Interviewer: What is the target?

Designer: It is a DUF6673 domain-containing protein from Oscillospiraceae, or possibly one domain of it. The binder is a nanobody, numbered sequentially along its chain. All structures and binding effects here are computed, and none is measured.

Interviewer: The target sequence is: MRINGVELPLDLYDLETAGRVQKALCNLSQELGALERKDVDWCESLREQMGAICRFFDTAFGKGTARRLFGRRQNLRSGYDAVNEFFRAFYEIRSRPDML

The starting nanobody is: QVQLQESGGGLVQAGGSLRLSCAASGHISGINAMGWFRQAPGKEREFVGAISLKGGRTSYADSVKDRFTISRDNAKNTVYLEMNNLKPEDTAVYYCAAQYMSGNLYKNENLYAYWGQGTQVTVSS

Structure prediction before any mutation:
């Protein structure tokens, strides 16, 4: 798949790749779920959300992936756009008959 | 591409009821949850409620709990928002939204990839 001009190979028939992606999804869900319980400052919440997104891509695709996607100037809207583009591709693949 | 179409909005007296519909079309096979958000004039968009399309689990904002019910018809790819005991504070544009992620992150509007155009609900006193 391609996100922000970066090619991100996603082969869900590769068990190592599937395992990394599953771990990354689980971690993202847990991290964002914990932040919804909002006893943190809103500025810190934005930072933590972006951190969770960066860790998601680095876990799924390897170290340095988030740096390639977002660079040094991190924008939370860009972070969530990338996550939603990943989800679109990932869940489209999982919904195909040949993946079941 | 997923397309969402809301319908059923209108003018209703306080204490009344309305049922909103949201029909989903396009490449919907990967969508795992649908939610309702609303935006009153001059206010931020807020979460109303959501339903998991796989398990049927629902979640609601505290302000609408026990008055609003979300249901689904998977055969029609349609989600409903049944609104009872409406109050003037419920006046808003209501948006349907869809997300790929399953689980319990229903309140995070940034995880909803697709949005309808909205339907106006006006509750007169």

Where is the site?

Designer: On target helices carrying hydrophobic L32, aromatic Y80, F87 and Y91, and polar S29, E36, N84 and R88. The binder's CDR3 loop does the gripping, with Y100 and M101 against target F87, L105 against target L32, and N108, N110 and L111 around target Y80. Each candidate is compared with the baseline, the best design so far.

Interviewer: What do the binder swaps Y100L and K107R do?

Designer: Predicted affinity is about unchanged, so the baseline stays. Leucine keeps the tyrosine's packing on target F87 and Y91 but loses R88, which binder A113 and Y114 pick up, perhaps compensating. K107 only grazes target E36, and arginine finds no lasting partner.

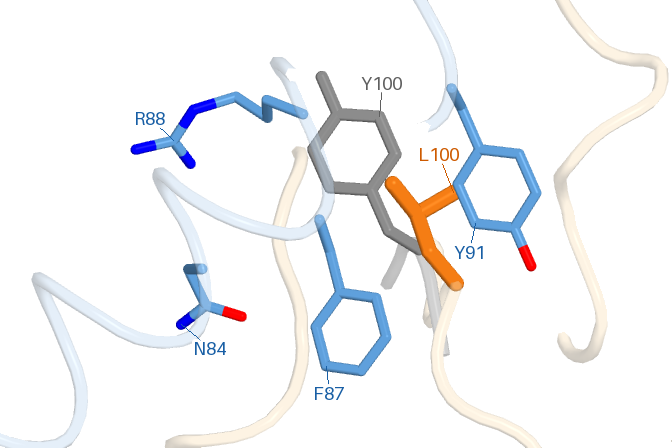
Y100L beside target F87, R88 and Y91, with the old side chain gray, the new one orange and the target blue. The close-ups each come from a single predicted structure, whose polar contacts are dashed; the text goes by what most predictions agree on, which may be fewer bonds.

Interviewer: And S29G in the binder's CDR1, with L105F?

Designer: That candidate ranks lower. Glycine gives up a faint touch on target S95. F105 adds target L28 to the leucine's partners, S29 and L32, but binder Y100 comes off target Y91. The bulkier ring may gain one contact at another's expense.

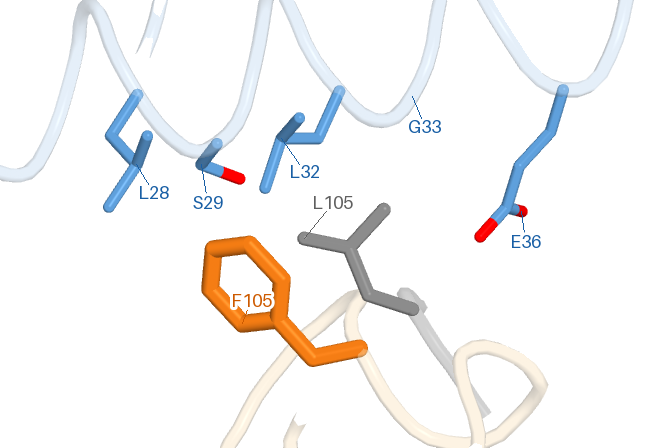
L105F among target L28, S29 and L32.

Interviewer: What about N108D with Y112F?

Designer: Predicted affinity falls sharply. Before the swaps, N108 hydrogen-bonds to target Y80 and Y112 brushes N84. Afterward, the binder has no reliable placement. Either the added negative charge or the missing tyrosine hydroxyl could be responsible.

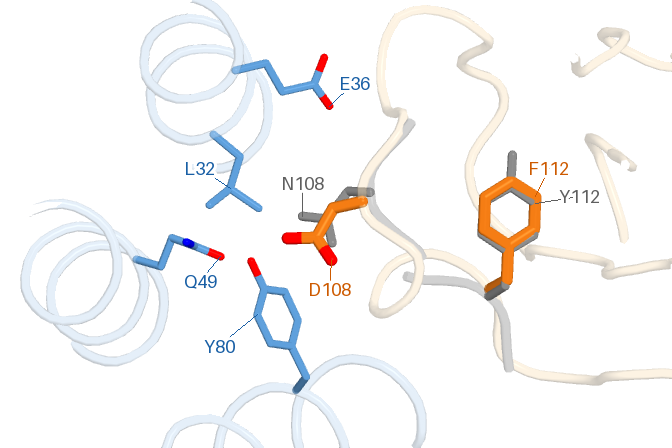
N108D and Y112F laid onto the earlier pose, with target E36, Q49 and Y80.

Interviewer: How do Y100I and N110Y fare?

Designer: This is expected to be a much weaker binder. Isoleucine holds target F87 and Y91 but not R88, while Y110 retains the asparagine's contacts with Y80 and N84. Binder H27 gains target Y91, but L105 leaves target S29 and A113 leaves N84. These trades don't clearly explain so large a drop.

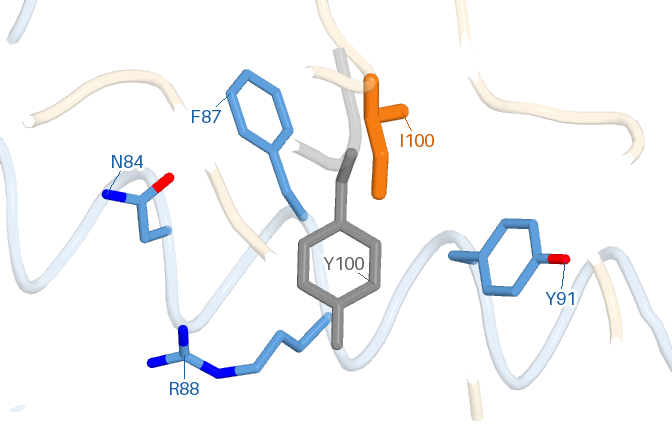
Y100I with target F87, R88 and Y91.

Interviewer: Suppose we take G30Y and A113G.

Designer: The pair ranks lower. In CDR1, Y30 turns a marginal contact into packing on target Y91, R94 and S95, with a hydrogen bond to the R94 backbone. But G113 lacks the methyl group that rests on target N84. That loss, or a floppier CDR3, may outweigh the gain.

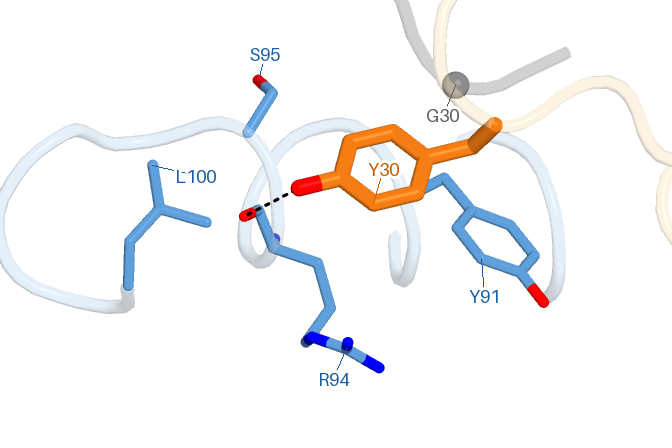
G30Y near target Y91, R94 and S95.

Interviewer: What happens with M101F and N110M?

Designer: Predicted affinity rises, and this becomes the baseline. F101 keeps the methionine's contacts with target S29 and F87 and adds Y91, plausibly because a ring suits that aromatic patch. M110 preserves the Y80 packing and the backbone hydrogen bond to N84, and its longer chain reaches R77. Binder S102 also bonds to target Y91. Neither swap can claim the credit alone.

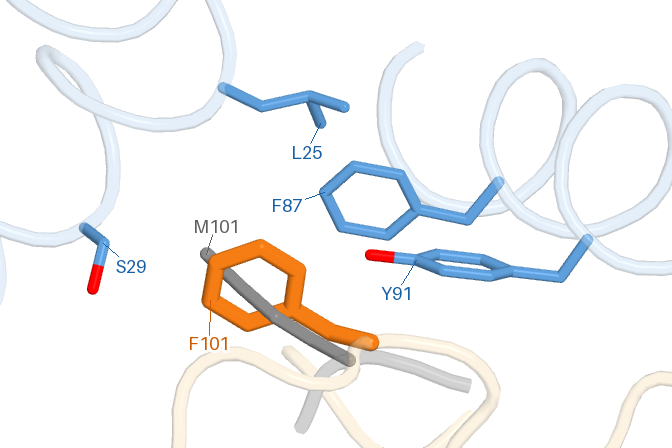
M101F beside target S29, F87 and Y91.

Interviewer: And Y112K together with Y114F?

Designer: They rank far lower, and the binder adopts a different pose. Y112 and Y114 only skim target N84 and R88. Afterward, K112 grazes Y80 and F114 has no stable partner. With so little direct contact to lose, I suspect that one or both tyrosines support the loop's shape.

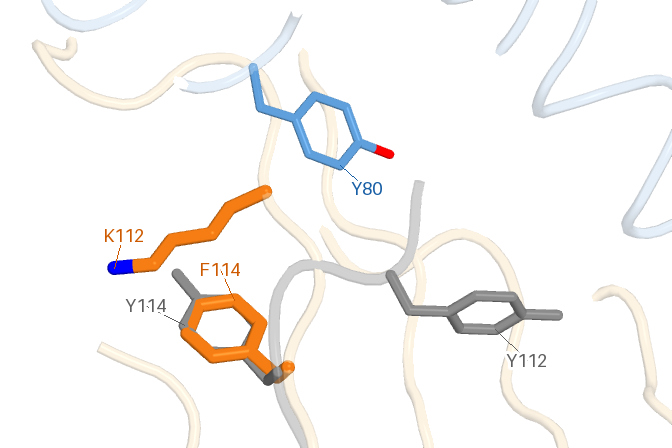
Y112K and Y114F near target Y80, with the old binder laid onto the new pose.

Interviewer: What comes of N104R and L111Q?

Designer: The candidate is expected to be a stronger binder, so both swaps carry forward. N104 has no settled contact, whereas R104 bonds to target E36 through its backbone. Q111 packs on target Y80 as leucine does, but brings a polar tip. The pose shifts, with binder F101 trading target S29 for L32 and Y80, and S102 losing its bonds to Y91. The benefit may come from this reseating as a whole.

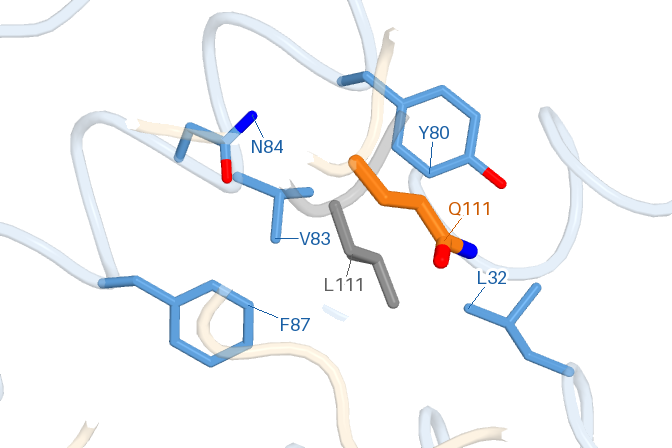
L111Q among target Y80, V83 and N84.

Interviewer: How about S102T with L105R?

Designer: It ranks higher and takes over as the baseline. Threonine keeps the serine's hydrogen bond to target S29. In the shifted pose, L105 lies against acidic target E36. Arginine packs there too, adding a salt bridge and a hydrogen bond to the L32 backbone. That charge pairing is a likely contributor, even as binder N108 loses its bonds to target Q49 and Y80.

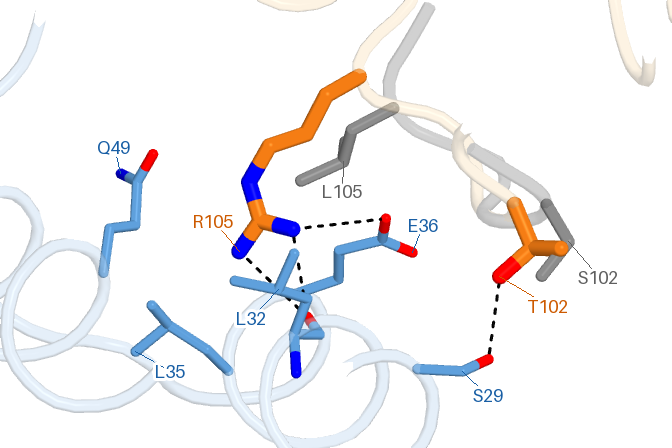
L105R and S102T with target S29, L32 and E36.

Interviewer: What do T102N and G103H bring?

Designer: Predicted affinity falls. Asparagine drops the hydrogen bond to target S29. Where glycine hardly meets the target, H103 packs on L32 and E36 and bonds to E36. However, binder R105 loses its salt bridge and its bond to L32, so histidine may be competing for the same spot.

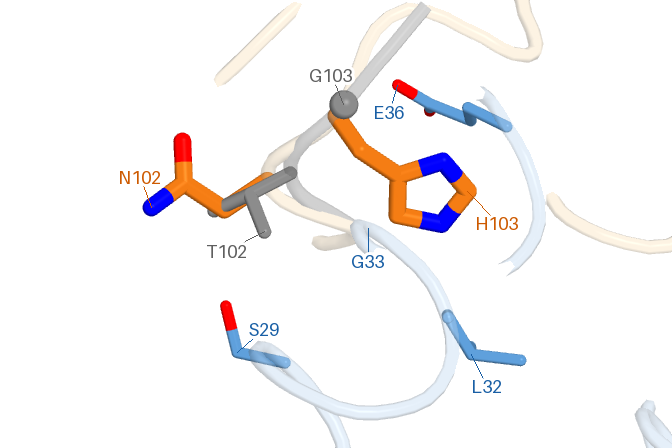
G103H and T102N beside target S29, L32 and E36.

Interviewer: And Y100L paired with R105L?

Designer: That ranks far lower. L100 keeps all the tyrosine's partners. L105 packs on target E36 and Q49 but cannot replace the arginine's salt bridge or its bond to L32, and binder R104 lets go of E36. A new salt bridge from binder R57 to E36 does not rescue the candidate.

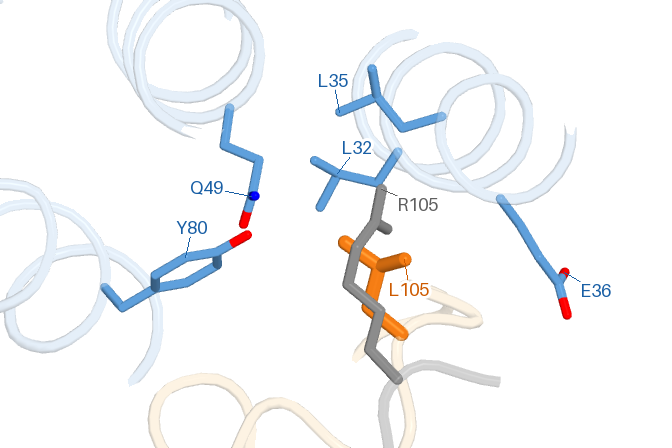
R105L among target L32, E36 and Q49.

Interviewer: What of N108D with Y112W?

Designer: A much weaker binder is expected. In the baseline, N108 is only loosely near target Q49 and Y80, and Y112 near N84. The variant yields no dependable pose. Aspartate might be unwelcome so close to an acidic part of the site, but both N108D candidates also alter Y112, leaving the cause open.

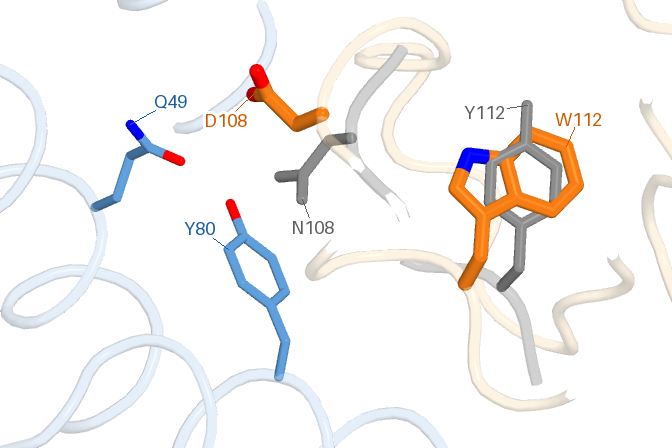
N108D and Y112W with target Q49 and Y80.

Interviewer: What if Y100L comes with R105I?

Designer: Predicted affinity falls steeply. L100 still covers target F87, R88 and Y91, but I105 scarcely reaches E36. Binder T102 and R104 also lose their bonds to target S29 and E36. Since Y100L appears earlier in a neutral pair, losing arginine is the likelier cause.

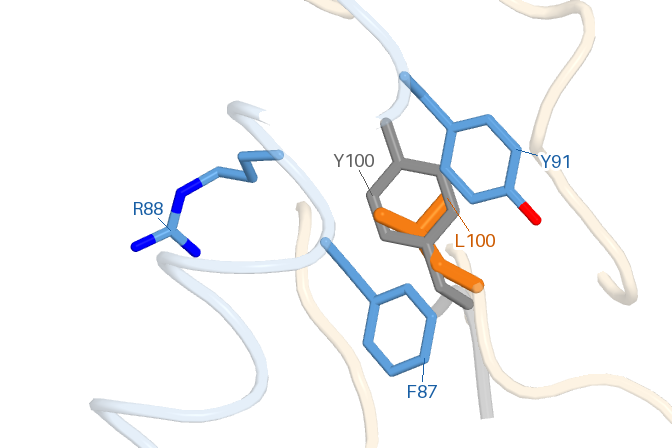
Y100L against target F87, R88 and Y91.

Interviewer: How does R104F with M110Q do?

Designer: It ranks lower. F104 retains the bond to target E36, which needs only the backbone, but removes a positive charge near that acid. Q110 keeps the methionine's contacts with target R77, Y80 and N84 and loses L76, a hydrophobic partner probably better served by methionine. Either change could matter.

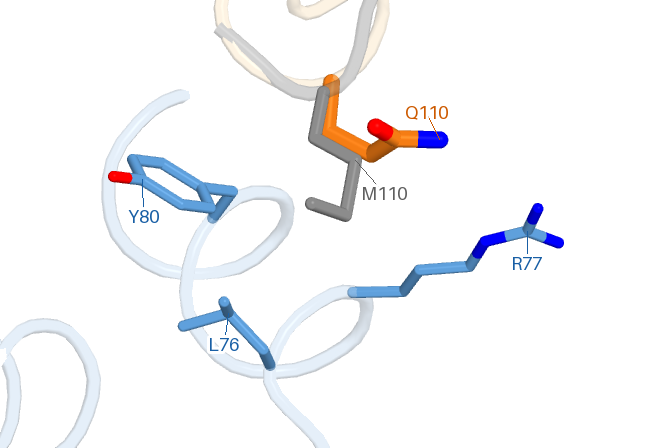
M110Q near target L76, R77 and Y80.

Interviewer: And R105S with Q111Y?

Designer: Predicted affinity falls a long way. Serine is short and uncharged, and merely grazes target E36 where arginine forms a salt bridge. Y111 packs on target Y80 without the hydrogen bond that glutamine makes in the baseline. Binder T102 and R104 lose their hydrogen bonds too, suggesting that these polar contacts depend on one another.

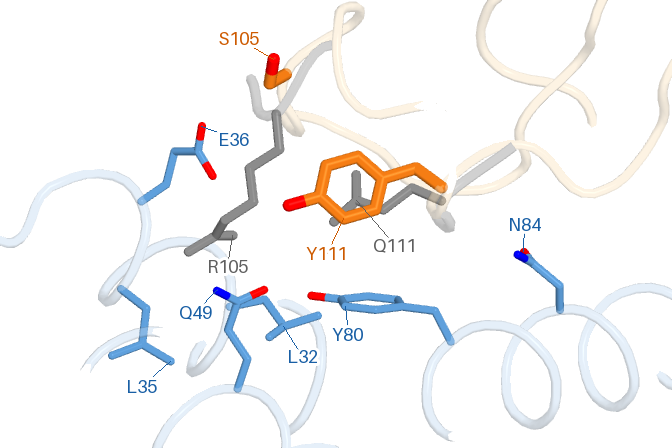
Q111Y and R105S with target L32, E36 and Y80.

Interviewer: What follows from G103F and R104E?

Designer: The candidate is expected to be a weaker binder. F103 loses even the glycine's faint touch on target E36. E104 packs on target G33 and E36 without the backbone bond, and probably meets repulsion from the like charge. Binder T102, R105 and Q111 also lose hydrogen bonds.

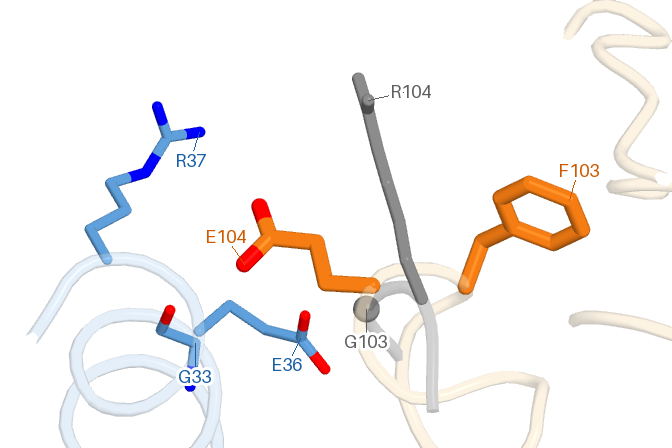
R104E and G103F beside target G33, E36 and R37.

Interviewer: What about going back with R104N and Q111L?

Designer: The reversal ranks far lower. N104 no longer bonds to target E36, and L111 rests on Y80 without a hydrogen bond. Binder F101 slips from target Y80 and V83 toward L28 and S29. This supports the idea that R104 and Q111 help seat the loop, though it doesn't separate them.

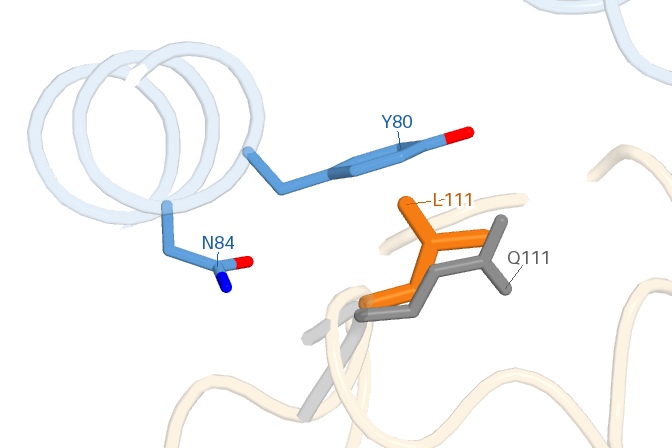
Q111L with target Y80 and N84.

Interviewer: And G103V with A113D?

Designer: Predicted affinity falls heavily, and no trustworthy pose emerges. In the baseline, G103 lies lightly by target E36, while A113 packs on N84 and bonds to R88 through its backbone. Branched valine may strain the loop, or aspartate may fit badly where a methyl group sits, despite the positive R88 nearby.

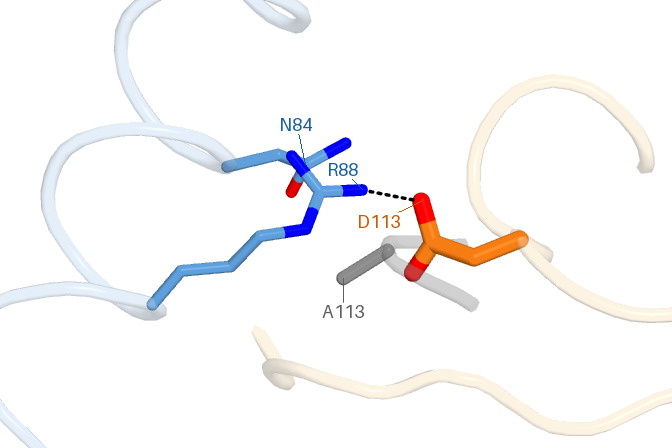
A113D near target N84 and R88.

Interviewer: How do R105H and A113P compare?

Designer: They rank lower. Histidine packs on target L32 and E36 and makes hydrogen bonds there, but it is mostly uncharged and the salt bridge disappears. Proline keeps the N84 packing and loses the backbone bond to R88, plausibly because it has no amide hydrogen. Binder Y114 bonds to R88 instead, while Q111 loses its bond to target Y80.

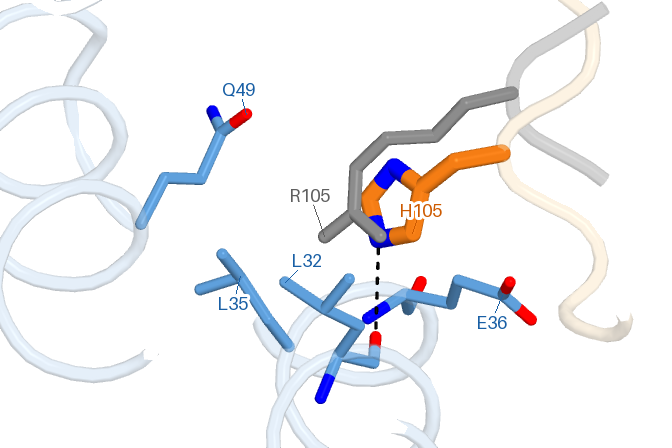
R105H among target L32, L35 and E36.

Interviewer: Which design is best overall?

Designer: The one combining M101F, N110M, N104R, L111Q, S102T and L105R. It ranks far higher than the start, and its interface is predicted with confidence.

Its sequence is: QVQLQESGGGLVQAGGSLRLSCAASGHISGINAMGWFRQAPGKEREFVGAISLKGGRTSYADSVKDRFTISRDNAKNTVYLEMNNLKPEDTAVYYCAAQYFTGRRYKNEMQYAYWGQGTQVTVSS

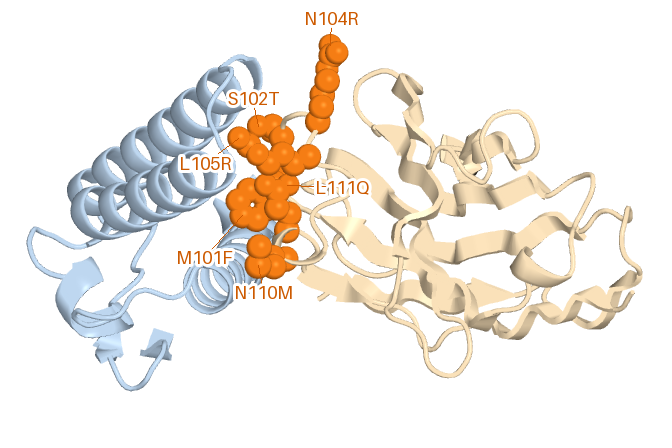
The final complex, with the target pale blue, the binder pale orange and side chains that differ from the start as orange spheres.

Interviewer: So what does this target want from a binder?

Designer: The predictions favor a CDR3 with hydrophobic packing flanked by polar contacts. Binder Y100 covers target F87, R88 and Y91, though leucine may be tolerated, and aromatic F101 spans L32, Y80, V83 and F87. A long nonpolar M110 suits target L76, R77 and Y80, with Q111 supplying an amide for Y80. Toward target S29 and E36, they favor a small hydroxyl side chain at 102 and arginines at 104 and 105, the latter forming the salt bridge.

They also favor keeping G103 and A113 small and Y112 in place. Avoid removing the charge at 105 or introducing acids at 104, 108 or 113, bearing in mind that all this evidence comes from paired swaps. Extra contacts alone do not ensure higher predicted affinity, especially when they displace existing ones.